Designing a nanobody against a bacterial DUF1036 protein

The target is a bacterial DUF1036 domain-containing protein, or possibly one domain of it.

Target sequence: MSLRFKNGYPSTIWTMIEWYHPGCPDGGDWEKAGWWKIDPGGSAIVYGDDLEDVNRYWYFYAQAADGAYWAGPYDEIVPYIAFDWCSNTANSNSFEIGMRELDINDNDDYTLTFVP

Starting nanobody: DVQLVESGGGVVQPGGSLRLSCVASGYTFGIASMGWYRQAPGKEREKVAHISIGGRTDYADSAKGRFTISRDESKNTVYLQMNSLRPEDTAAYYCRAAAIGDEPDYWGQGTLVTVSS

The predicted pose of the binder on its target:
């Protein structure tokens, strides 16, 4: 039971997720983690438990080596390096992104494929 | 390797304006944002502005309302429009291309801005 990201785009992508984590110890009710580097045709498990037990709505962002990106209106601050943070956490070496919402409905297992 | 070349620096009176340009050549994987830092003599280098590849901007408090970062849609060029310049803005200005993951950042050679009164 997992959330899987699959790279169907012809360049390497870097992706992150944010999910509901009420009472996250370092601040906020959400947790954000990244970066999964996924080469063309590859995939990664980005969350390894039952998805519906966490929340119906998940948030993600990805960008490709050639400058393409998968973004949306949900603002977030993320570091350039790998991270697993509560949502209110940032450091001086961070940048702003816009996340896209993913509705898994009632699924405990989901695959999102990144395409052109 | 990525090379960054800044231009547009110079001497200007207080209240004046300058536009800095940063042209990137070469390609590297994983560039997340480009931005401007500055370093005055005897001080640490500090952030001025960033723009992500998705177009989101971020500014240091000292720059908000006076400086605007932008990117040319033809790519590889980032601008810093500096208005209402003050003597404390005097510094060497450096372009940065910041990479995701463990990849090193890239820095330009710097362009000098002098605001003299």
């Amino acid at each position: 039971m997992s959330l899987r990201f699959k790279n169907g785009y012809p360049s390497t992508i870097w992706t992150m997720i944010e999910w509901y984590h009420p009472g996250c110890p370092d601040g906020g009710d959400w947790e954000k983690a990244g970066w999964w580097k996924i080469d063309p045709g590859g995939s990664a498990i980005v969350y390894g438990d039952d998805l519906e037990d966490v929340n119906r709505y998940w948030y993600f962002y990805a960008q490709a080596a050639d400058g393409a990106y998968w973004a949306g209106p949900y603002d977030e601050i993320v570091p350039y390096i790998a991270f697993d943070w509560c949502s209110n956490t940032a450091n001086s070496n961070s940048f702003e992104i816009g996340m896209r919402e993913l509705d898994i409905n009632d699924n405990d297992d989901y695959t999102l494929t990144f395409v052109p | 390797d990525v090379q960054l070349v800044e231009s547009g620096g110079g001497v200007v009176q207080p209240g004046g304006s300058l536009r800095l340009s940063c042209v990137a050549s070469g390609y590297t994987f994983g560039i997340a944002s480009m931005g401007w830092y500055r370093q005055a003599p005897g001080k640490e280098r500090e952030k001025v502005a960033h723009i992500s590849i998705g177009g989101r901007t971020d500014y240091a408090d000292s720059a908000k309302g006076r400086f605007t970062i932008s990117r040319d849609e033809s790519k590889n060029t980032v601008y810093l429009q500096m208005n209402s310049l003050r003597p404390e803005d005097t510094a060497a200005y450096y372009c940065r291309a910041a990479a995701i993951g463990d990849e090193p950042d890239y820095w330009g050679q710097g362009t000098l801005v002098t605001v003299s009164s």

The site spans strands bearing target Trp14, Tyr61, Gln63, Asp75, Phe95 and Glu96, and loops bearing Trp35, Tyr80 and Asn93. Numbering is sequential along each chain, not an antibody scheme. Substituted residues are always the binder's, and the partners they touch are the target's. All structures and binding outcomes here are computed, not measured. Each variant is built on, and compared with, the best design so far.

1. Problem: Serine 33 to tryptophan, alanine 99 to valine, isoleucine 100 to tyrosine and glycine 101 to phenylalanine are combined. Ser33 and the Gly101 backbone hydrogen-bond to Tyr80, which Ala99 grazes; Ile100 packs against Trp14, Trp35, Gln63 and Phe95. Is predicted binding worse? Solution: Yes, far worse. No reliable pose emerges; three new aromatics may crowd the site.

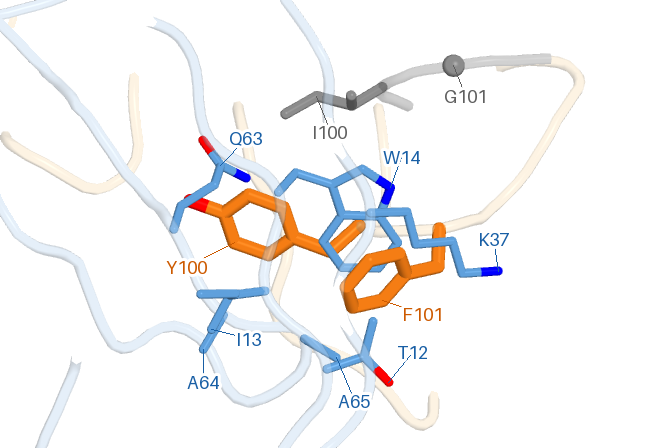
Isoleucine 100 to tyrosine and glycine 101 to phenylalanine near Trp14 and Gln63, with old side chains gray, new ones orange and target residues blue. The close-ups each come from a single predicted structure, whose polar contacts are dashed; the description keeps to bonds found in a majority of the models.

2. Problem: Evaluate glycine 30 to tryptophan, isoleucine 53 to threonine, alanine 99 to tryptophan and isoleucine 100 to tyrosine. Gly30 brushes Trp14, Gln63 and Ala65, Ile53 rests on Gln63 and Gly67, and Ala99 and Ile100 sit as before. Solution: Predicted affinity drops sharply. Placement is uncertain, and added bulk is again a suspect.

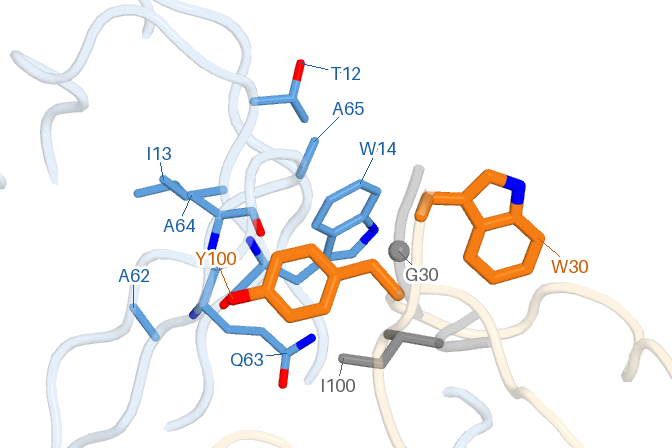
Isoleucine 100 to tyrosine and glycine 30 to tryptophan near Trp14, Gln63 and Ala65.

3. Problem: How do isoleucine 53 to glycine, alanine 98 to arginine, alanine 99 to valine and glycine 101 to leucine affect the favourability of binding? Ile53 meets Gln63 and Gly67; the others contact Tyr80. Solution: It goes down in the prediction, with no dependable pose. Removing the Ile53 side chain plausibly costs packing.

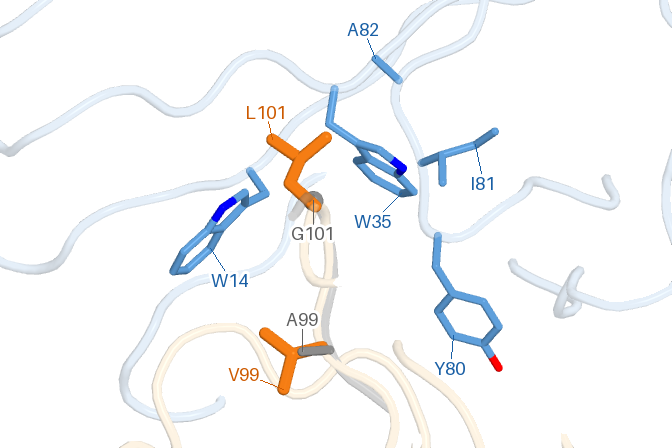
Glycine 101 to leucine and alanine 99 to valine near Trp35 and Tyr80.

4. Problem: With phenylalanine 29 to aspartate, glycine 30 to alanine, glycine 54 to aspartate and arginine 56 to leucine, would binding strengthen? Phe29 and Gly30 lie by Trp14 and Ala65, Gly54 skims Tyr69, and Arg56 salt-bridges Asp75. Solution: No, it is predicted to weaken. The pose is unresolved, but leucine cannot form that salt bridge.

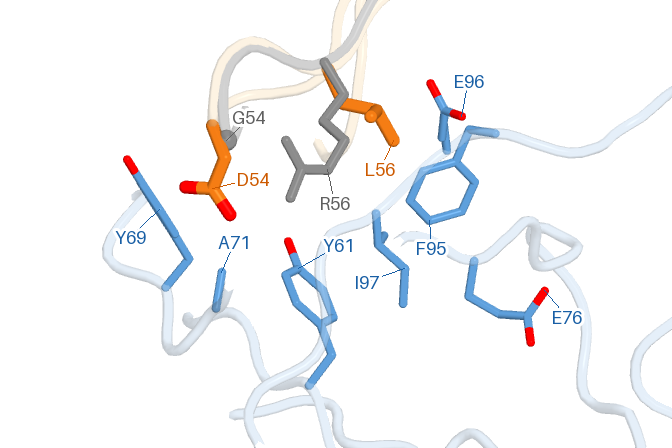
Arginine 56 to leucine and glycine 54 to aspartate near Tyr69 and Glu96.

5. Problem: Would glycine 30 to aspartate, alanine 99 to proline and glycine 101 to aspartate be expected to raise or lower binding? Gly30 borders Trp14; the others adjoin Tyr80. Solution: Lower it greatly, with no convincing complex. Carboxylates may suit this aromatic surface poorly, and proline could distort the binder's CDR3 loop.

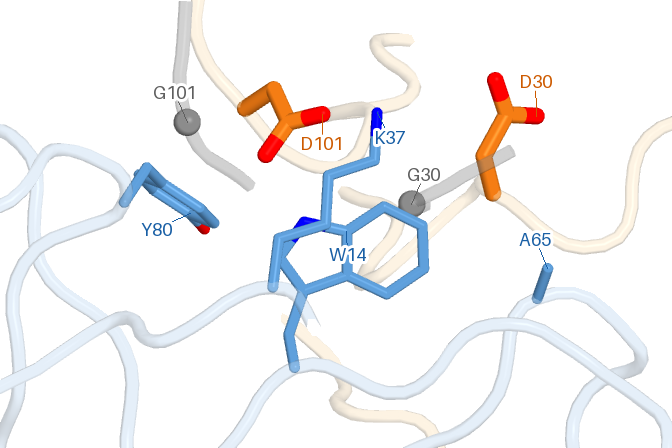
Glycine 101 to aspartate and glycine 30 to aspartate near Trp14 and Tyr80.

6. Problem: Is binding worse with isoleucine 53 to serine, threonine 57 to valine and glycine 101 to valine? Ile53 packs against Gln63 and Gly67, Thr57 grazes Glu96, and Gly101 bonds to Tyr80. Solution: Yes, much worse by prediction. No pose is trustworthy; serine may be too small to replace isoleucine.

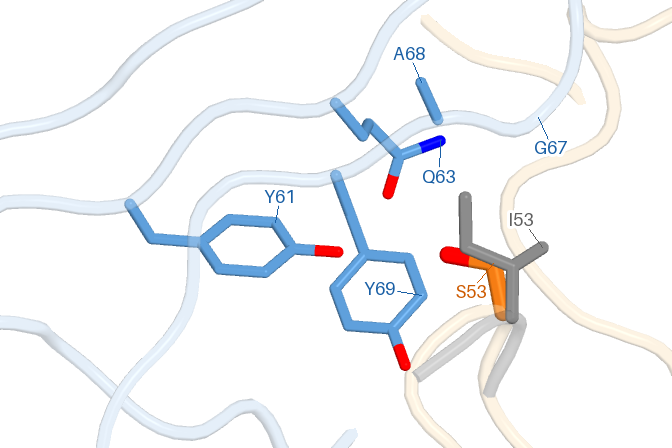
Isoleucine 53 to serine near Gln63 and Gly67.

7. Problem: Evaluate glycine 30 to glutamine, isoleucine 31 to phenylalanine, alanine 32 to methionine and isoleucine 100 to arginine. Gly30 brushes Gln63, which the Ile31 backbone hydrogen-bonds; Ala32 meets Tyr80 and Phe95, and Ile100 sits among aromatics. Solution: Computed affinity falls steeply, leaving placement unclear. Every side chain grows, and arginine may bury an unpaired charge.

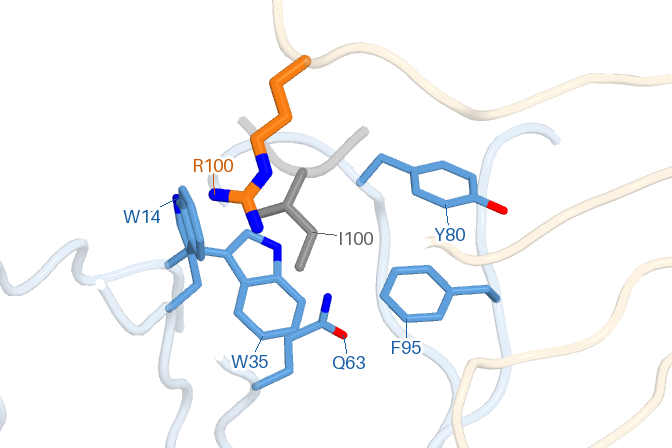
Isoleucine 100 to arginine near Trp14, Trp35 and Phe95.

8. Problem: How does favourability respond to phenylalanine 29 to leucine, glycine 30 to aspartate and alanine 98 to aspartate? The first two touch Trp14 and Ala65, the third Tyr80. Solution: The model has it falling a long way, without a settled pose. Shedding water from two carboxylates could be costly.

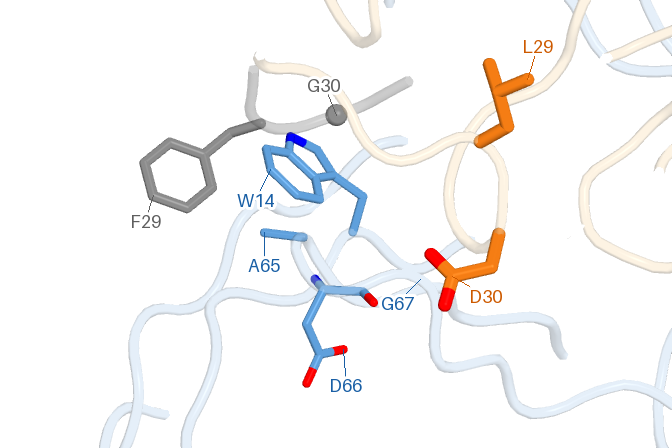
Glycine 30 to aspartate and phenylalanine 29 to leucine near Trp14 and Ala65.

9. Problem: Would histidine 50 to asparagine, glycine 54 to lysine and arginine 56 to leucine strengthen binding? His50 skims Tyr80 and Ser94, Gly54 skims Tyr69, and Arg56 pairs with Asp75. Solution: No, modelled binding weakens greatly. No firm pose appears; the lysine presumably cannot replace the lost salt bridge.

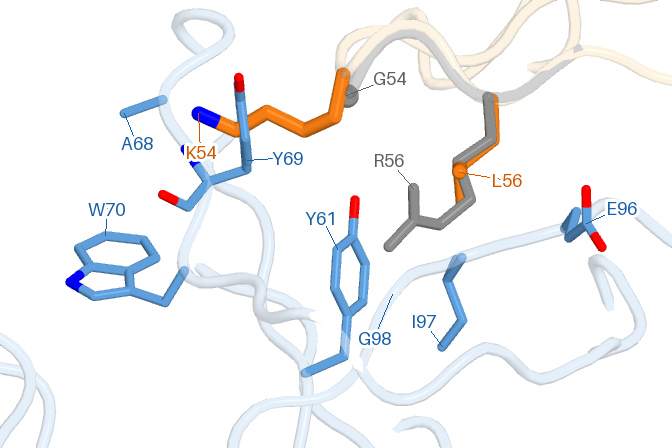
Arginine 56 to leucine and glycine 54 to lysine near Tyr69 and Glu96.

10. Problem: Should phenylalanine 29 to leucine, serine 33 to threonine, arginine 56 to methionine and isoleucine 100 to tyrosine raise or lower binding? The originals contact Trp14, Tyr80, Asp75 and the aromatic cluster, respectively. Solution: Lower it markedly, the prediction says. The pose is doubtful; methionine lacks arginine's charge, and tyrosine may fit poorly.

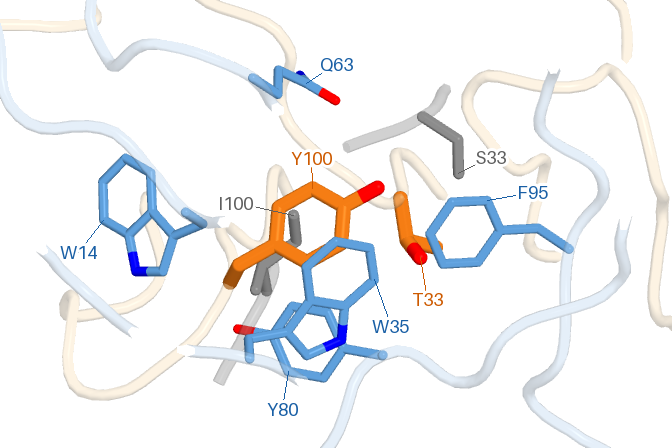
Isoleucine 100 to tyrosine and serine 33 to threonine near Trp14, Tyr80 and Phe95.

11. Problem: Is binding worse with alanine 99 to valine, isoleucine 100 to leucine and glycine 101 to leucine? Ala99 and Gly101 touch Tyr80; Ile100 meets Trp14, Trp35, Gln63 and Phe95. Solution: No, it is predicted to be better, and all three carry forward. Val99 still only grazes Tyr80. Leu100 adds Tyr80 to its partners, while Leu101 keeps the backbone bond and packs against Trp14, Trp35 and Ala82. The leucines probably cover the aromatic surface more fully. Val99 and Leu101 also appear in variant 3, so context matters.

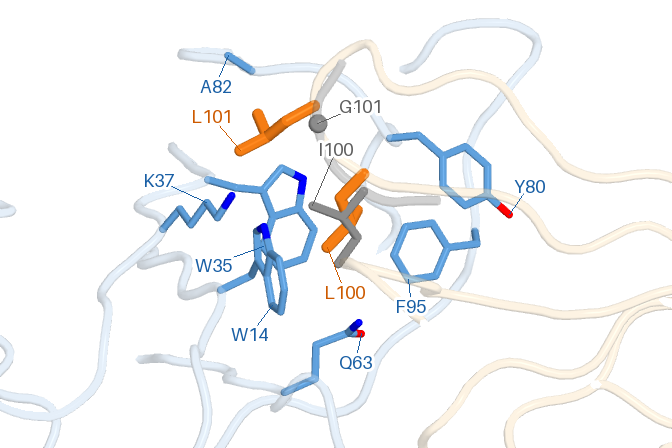
Isoleucine 100 to leucine and glycine 101 to leucine near Trp14, Trp35 and Tyr80.

12. Problem: Evaluate serine 33 to aspartate, serine 52 to tyrosine, isoleucine 53 to serine and alanine 98 to arginine. Ser33 and Ala98 contact Tyr80, Ser52 brushes Phe95 and Glu96, and Ile53 lies on Gln63, Gly67 and Tyr69. Solution: Predicted affinity decreases greatly, with no credible pose. Charge beside Tyr80 at position 33 and lost packing at 53 are possible causes.

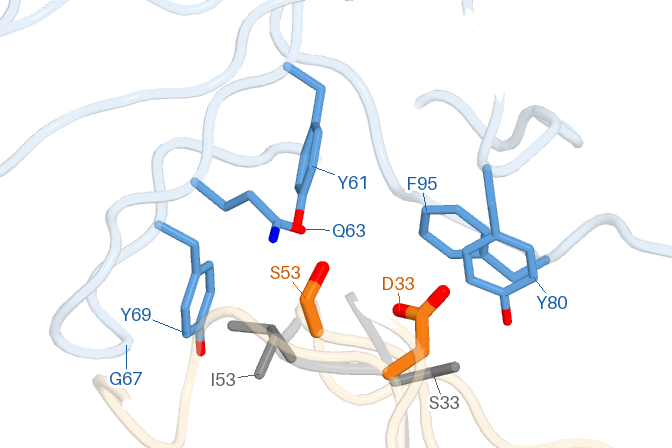
Isoleucine 53 to serine and serine 33 to aspartate near Gln63 and Tyr80.

13. Problem: How do alanine 32 to phenylalanine, histidine 50 to isoleucine, arginine 56 to tyrosine and threonine 57 to lysine affect favourability? Ala32 meets Tyr80 and Phe95, His50 now hydrogen-bonds Tyr80, Arg56 salt-bridges Asp75 and Glu96, and Thr57 grazes Glu96. Solution: It goes far down in the model. Placement is unreliable, perhaps because these polar links are removed.

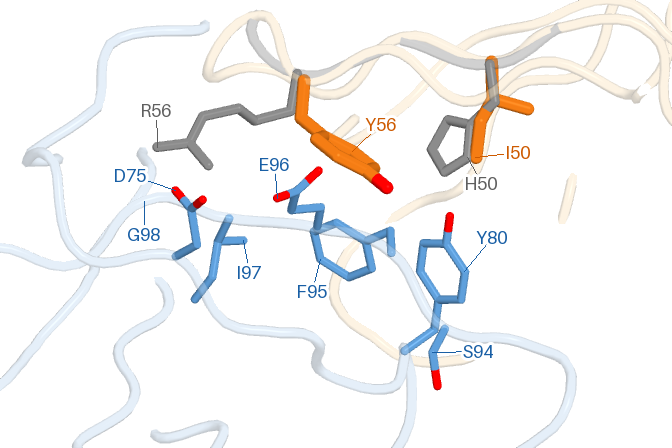
Arginine 56 to tyrosine and histidine 50 to isoleucine near Asp75, Tyr80 and Glu96.

14. Problem: Would serine 33 to arginine, isoleucine 53 to tryptophan, valine 99 to arginine and leucine 100 to serine strengthen binding? Ser33 and Val99 touch Tyr80, Ile53 rests by Gly67, and Leu100 occupies the aromatic cluster. Solution: No, computed binding is far weaker, and the pose indeterminate. Serine likely leaves a gap, while the larger residues may clash.

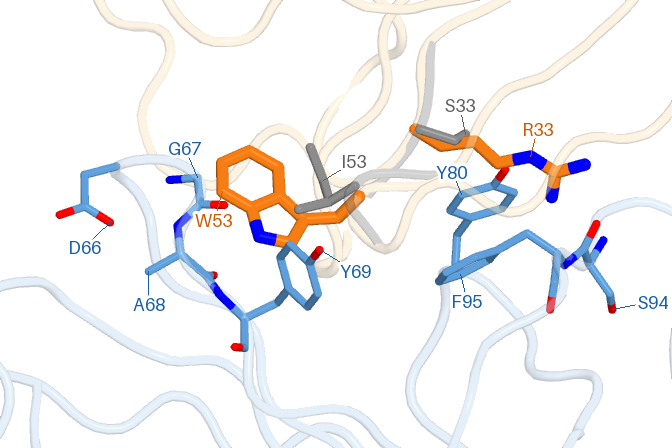
Isoleucine 53 to tryptophan and serine 33 to arginine near Gly67 and Tyr80.

15. Problem: Would glycine 54 to tyrosine, threonine 57 to asparagine and leucine 100 to serine be expected to raise or lower binding? Gly54 skims Tyr61 and Tyr69, Thr57 skims Glu96, and Leu100 lies among the aromatics. Solution: Lower it substantially, with no clear pose. Losing leucine's hydrophobic surface is a likely contributor.

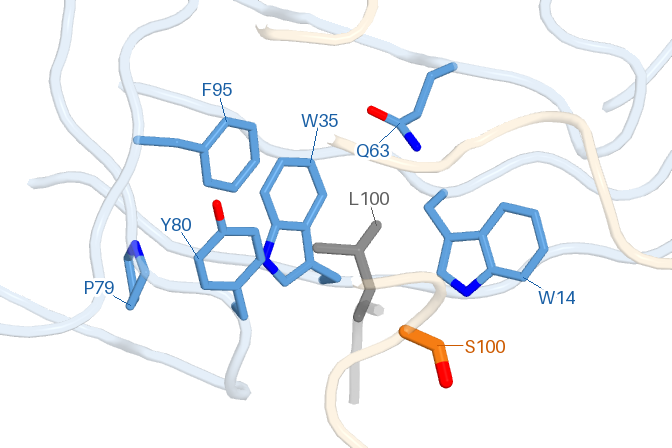
Leucine 100 to serine near Trp14, Trp35 and Phe95.

16. Problem: Is binding worse with phenylalanine 29 to glycine, serine 33 to valine, serine 52 to valine and glutamate 103 to aspartate? Phe29 now just brushes Trp14, Ser33 hydrogen-bonds Tyr80, Ser52 grazes Phe95 and Glu96, and Glu103 has no lasting contact. Solution: No, predicted binding is far better, and all four are kept. Both valines pack against Phe95, and Val33 against Tyr80 too, suggesting that compact hydrophobic groups suit these rings. Gly29 lightly touches Trp14, Ala64 and Ala65, while Asp103 stays uninvolved. Binder Gly54 gains a backbone hydrogen bond to Tyr61, though Arg56 stops packing against Glu96, and Leu101 against Trp14.

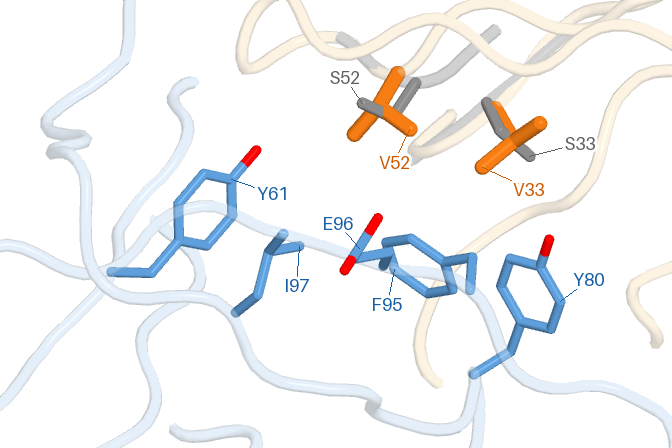
Serine 52 to valine and serine 33 to valine near Tyr80 and Phe95.

17. Problem: Evaluate glycine 30 to tyrosine, alanine 32 to glycine, isoleucine 53 to phenylalanine and arginine 56 to serine. Gly30 and Ile53 border Gln63, Ala32 meets Tyr80 and Phe95, and Arg56 pairs with Asp75 and Glu96. Solution: Modelled affinity decreases sharply. The pose is uncertain, plausibly reflecting lost salt bridges and altered packing.

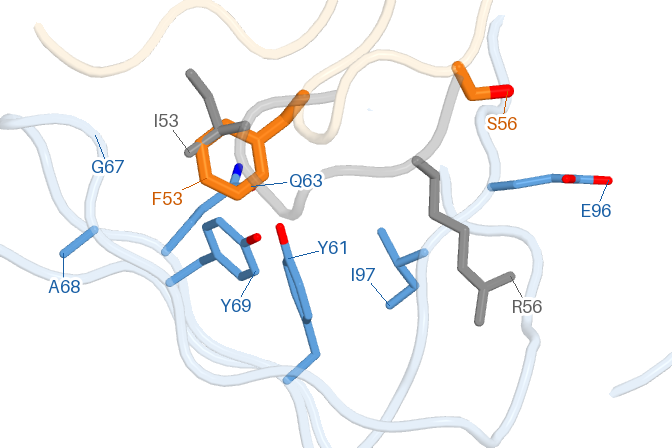
Isoleucine 53 to phenylalanine and arginine 56 to serine near Gln63 and Glu96.

18. Problem: How do tyrosine 27 to aspartate, alanine 98 to arginine, aspartate 102 to serine and proline 104 to aspartate affect favourability? Ala98 packs against Tyr80, Pro104 grazes Asn93, and the others lack steady contacts. Solution: It goes up in the prediction, and all four are retained. Arg98 still meets Tyr80 and hydrogen-bonds Asn93, a link binder Arg96 loses. Ser102 brushes Tyr80 and Ile81, Leu101 regains Trp14, and neither new aspartate makes lasting contact. Arginine's reach may help, but it also appears in variants 3 and 12, and the contacts do not single out a cause.

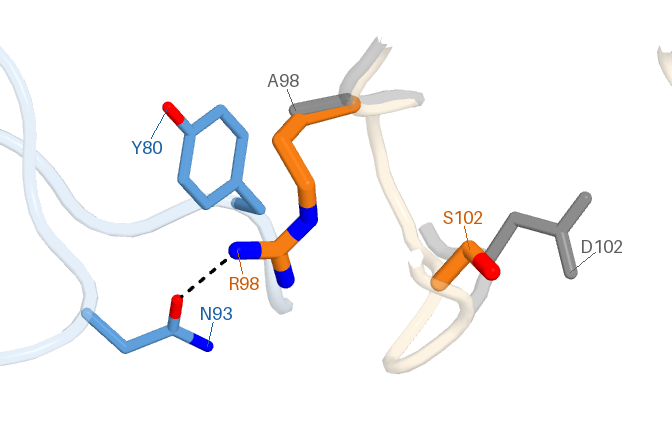
Alanine 98 to arginine and aspartate 102 to serine near Tyr80 and Asn93.

19. Problem: Would glycine 29 to tryptophan, isoleucine 53 to valine, glycine 54 to tyrosine and leucine 101 to phenylalanine strengthen binding? Gly29 skims Trp14, Ile53 meets Gln63 and Gly67, Gly54 bonds to Tyr61, and Leu101 lies against Trp14, Trp35 and Ala82. Solution: No, it is predicted to weaken greatly. No secure pose results; three added aromatics may not fit.

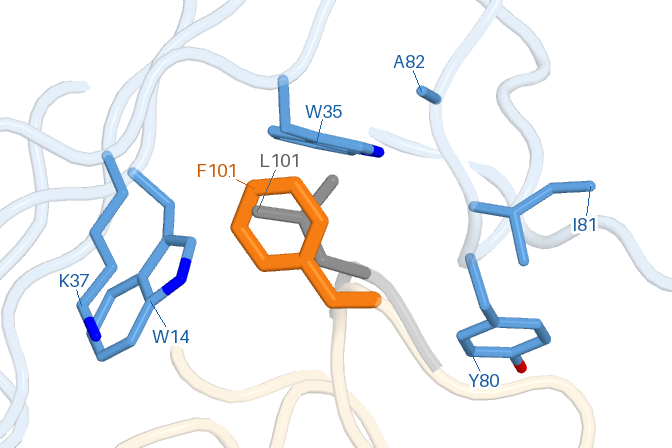
Leucine 101 to phenylalanine near Trp14, Trp35 and Ala82.

The best design overall is variant 18, which includes the substitutions of variants 11 and 16. It is predicted to bind far better than the start, with a confidently modelled interface.

Final sequence: DVQLVESGGGVVQPGGSLRLSCVASGDTGGIAVMGWYRQAPGKEREKVAHIVIGGRTDYADSAKGRFTISRDESKNTVYLQMNSLRPEDTAAYYCRARVLLSDDDYWGQGTLVTVSS

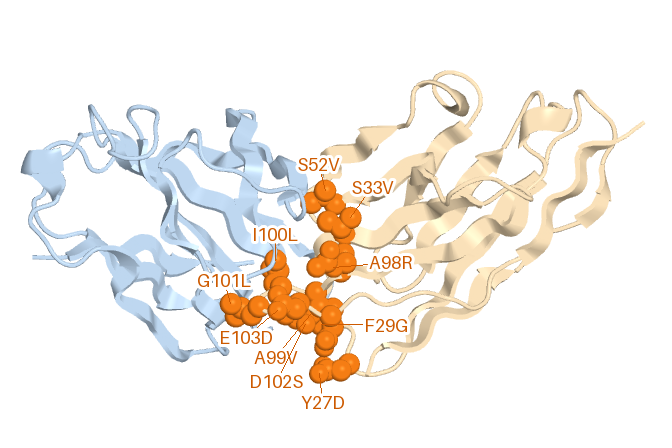
The final complex, with target pale blue, binder pale orange and side chains that differ from the start as orange spheres.

The predictions favor compact, nonpolar side chains against this target's aromatics: binder Leu100 and Leu101 on Trp14 and Trp35, Ala32 and Val33 on Tyr80 and Phe95, and Val52 on Phe95. Binder Ile53 packs against Gln63 and Gly67, and every variant replacing it fares worse.

Around that core, they favor arginine at binder position 56 for target Asp75 and Glu96, and accommodate another at 98 reaching Asn93. The backbones of binder Ile31, Gly54 and Leu101 hydrogen-bond to Gln63, Tyr61 and Tyr80, while framework Arg71 and Lys75 contact target Gly67.

They disfavor aromatics at binder positions 100 and 101, serine or arginine at 100, removing Arg56, and enlarging Gly30 or Gly54. Because substitutions always come in groups, each preference remains an inference.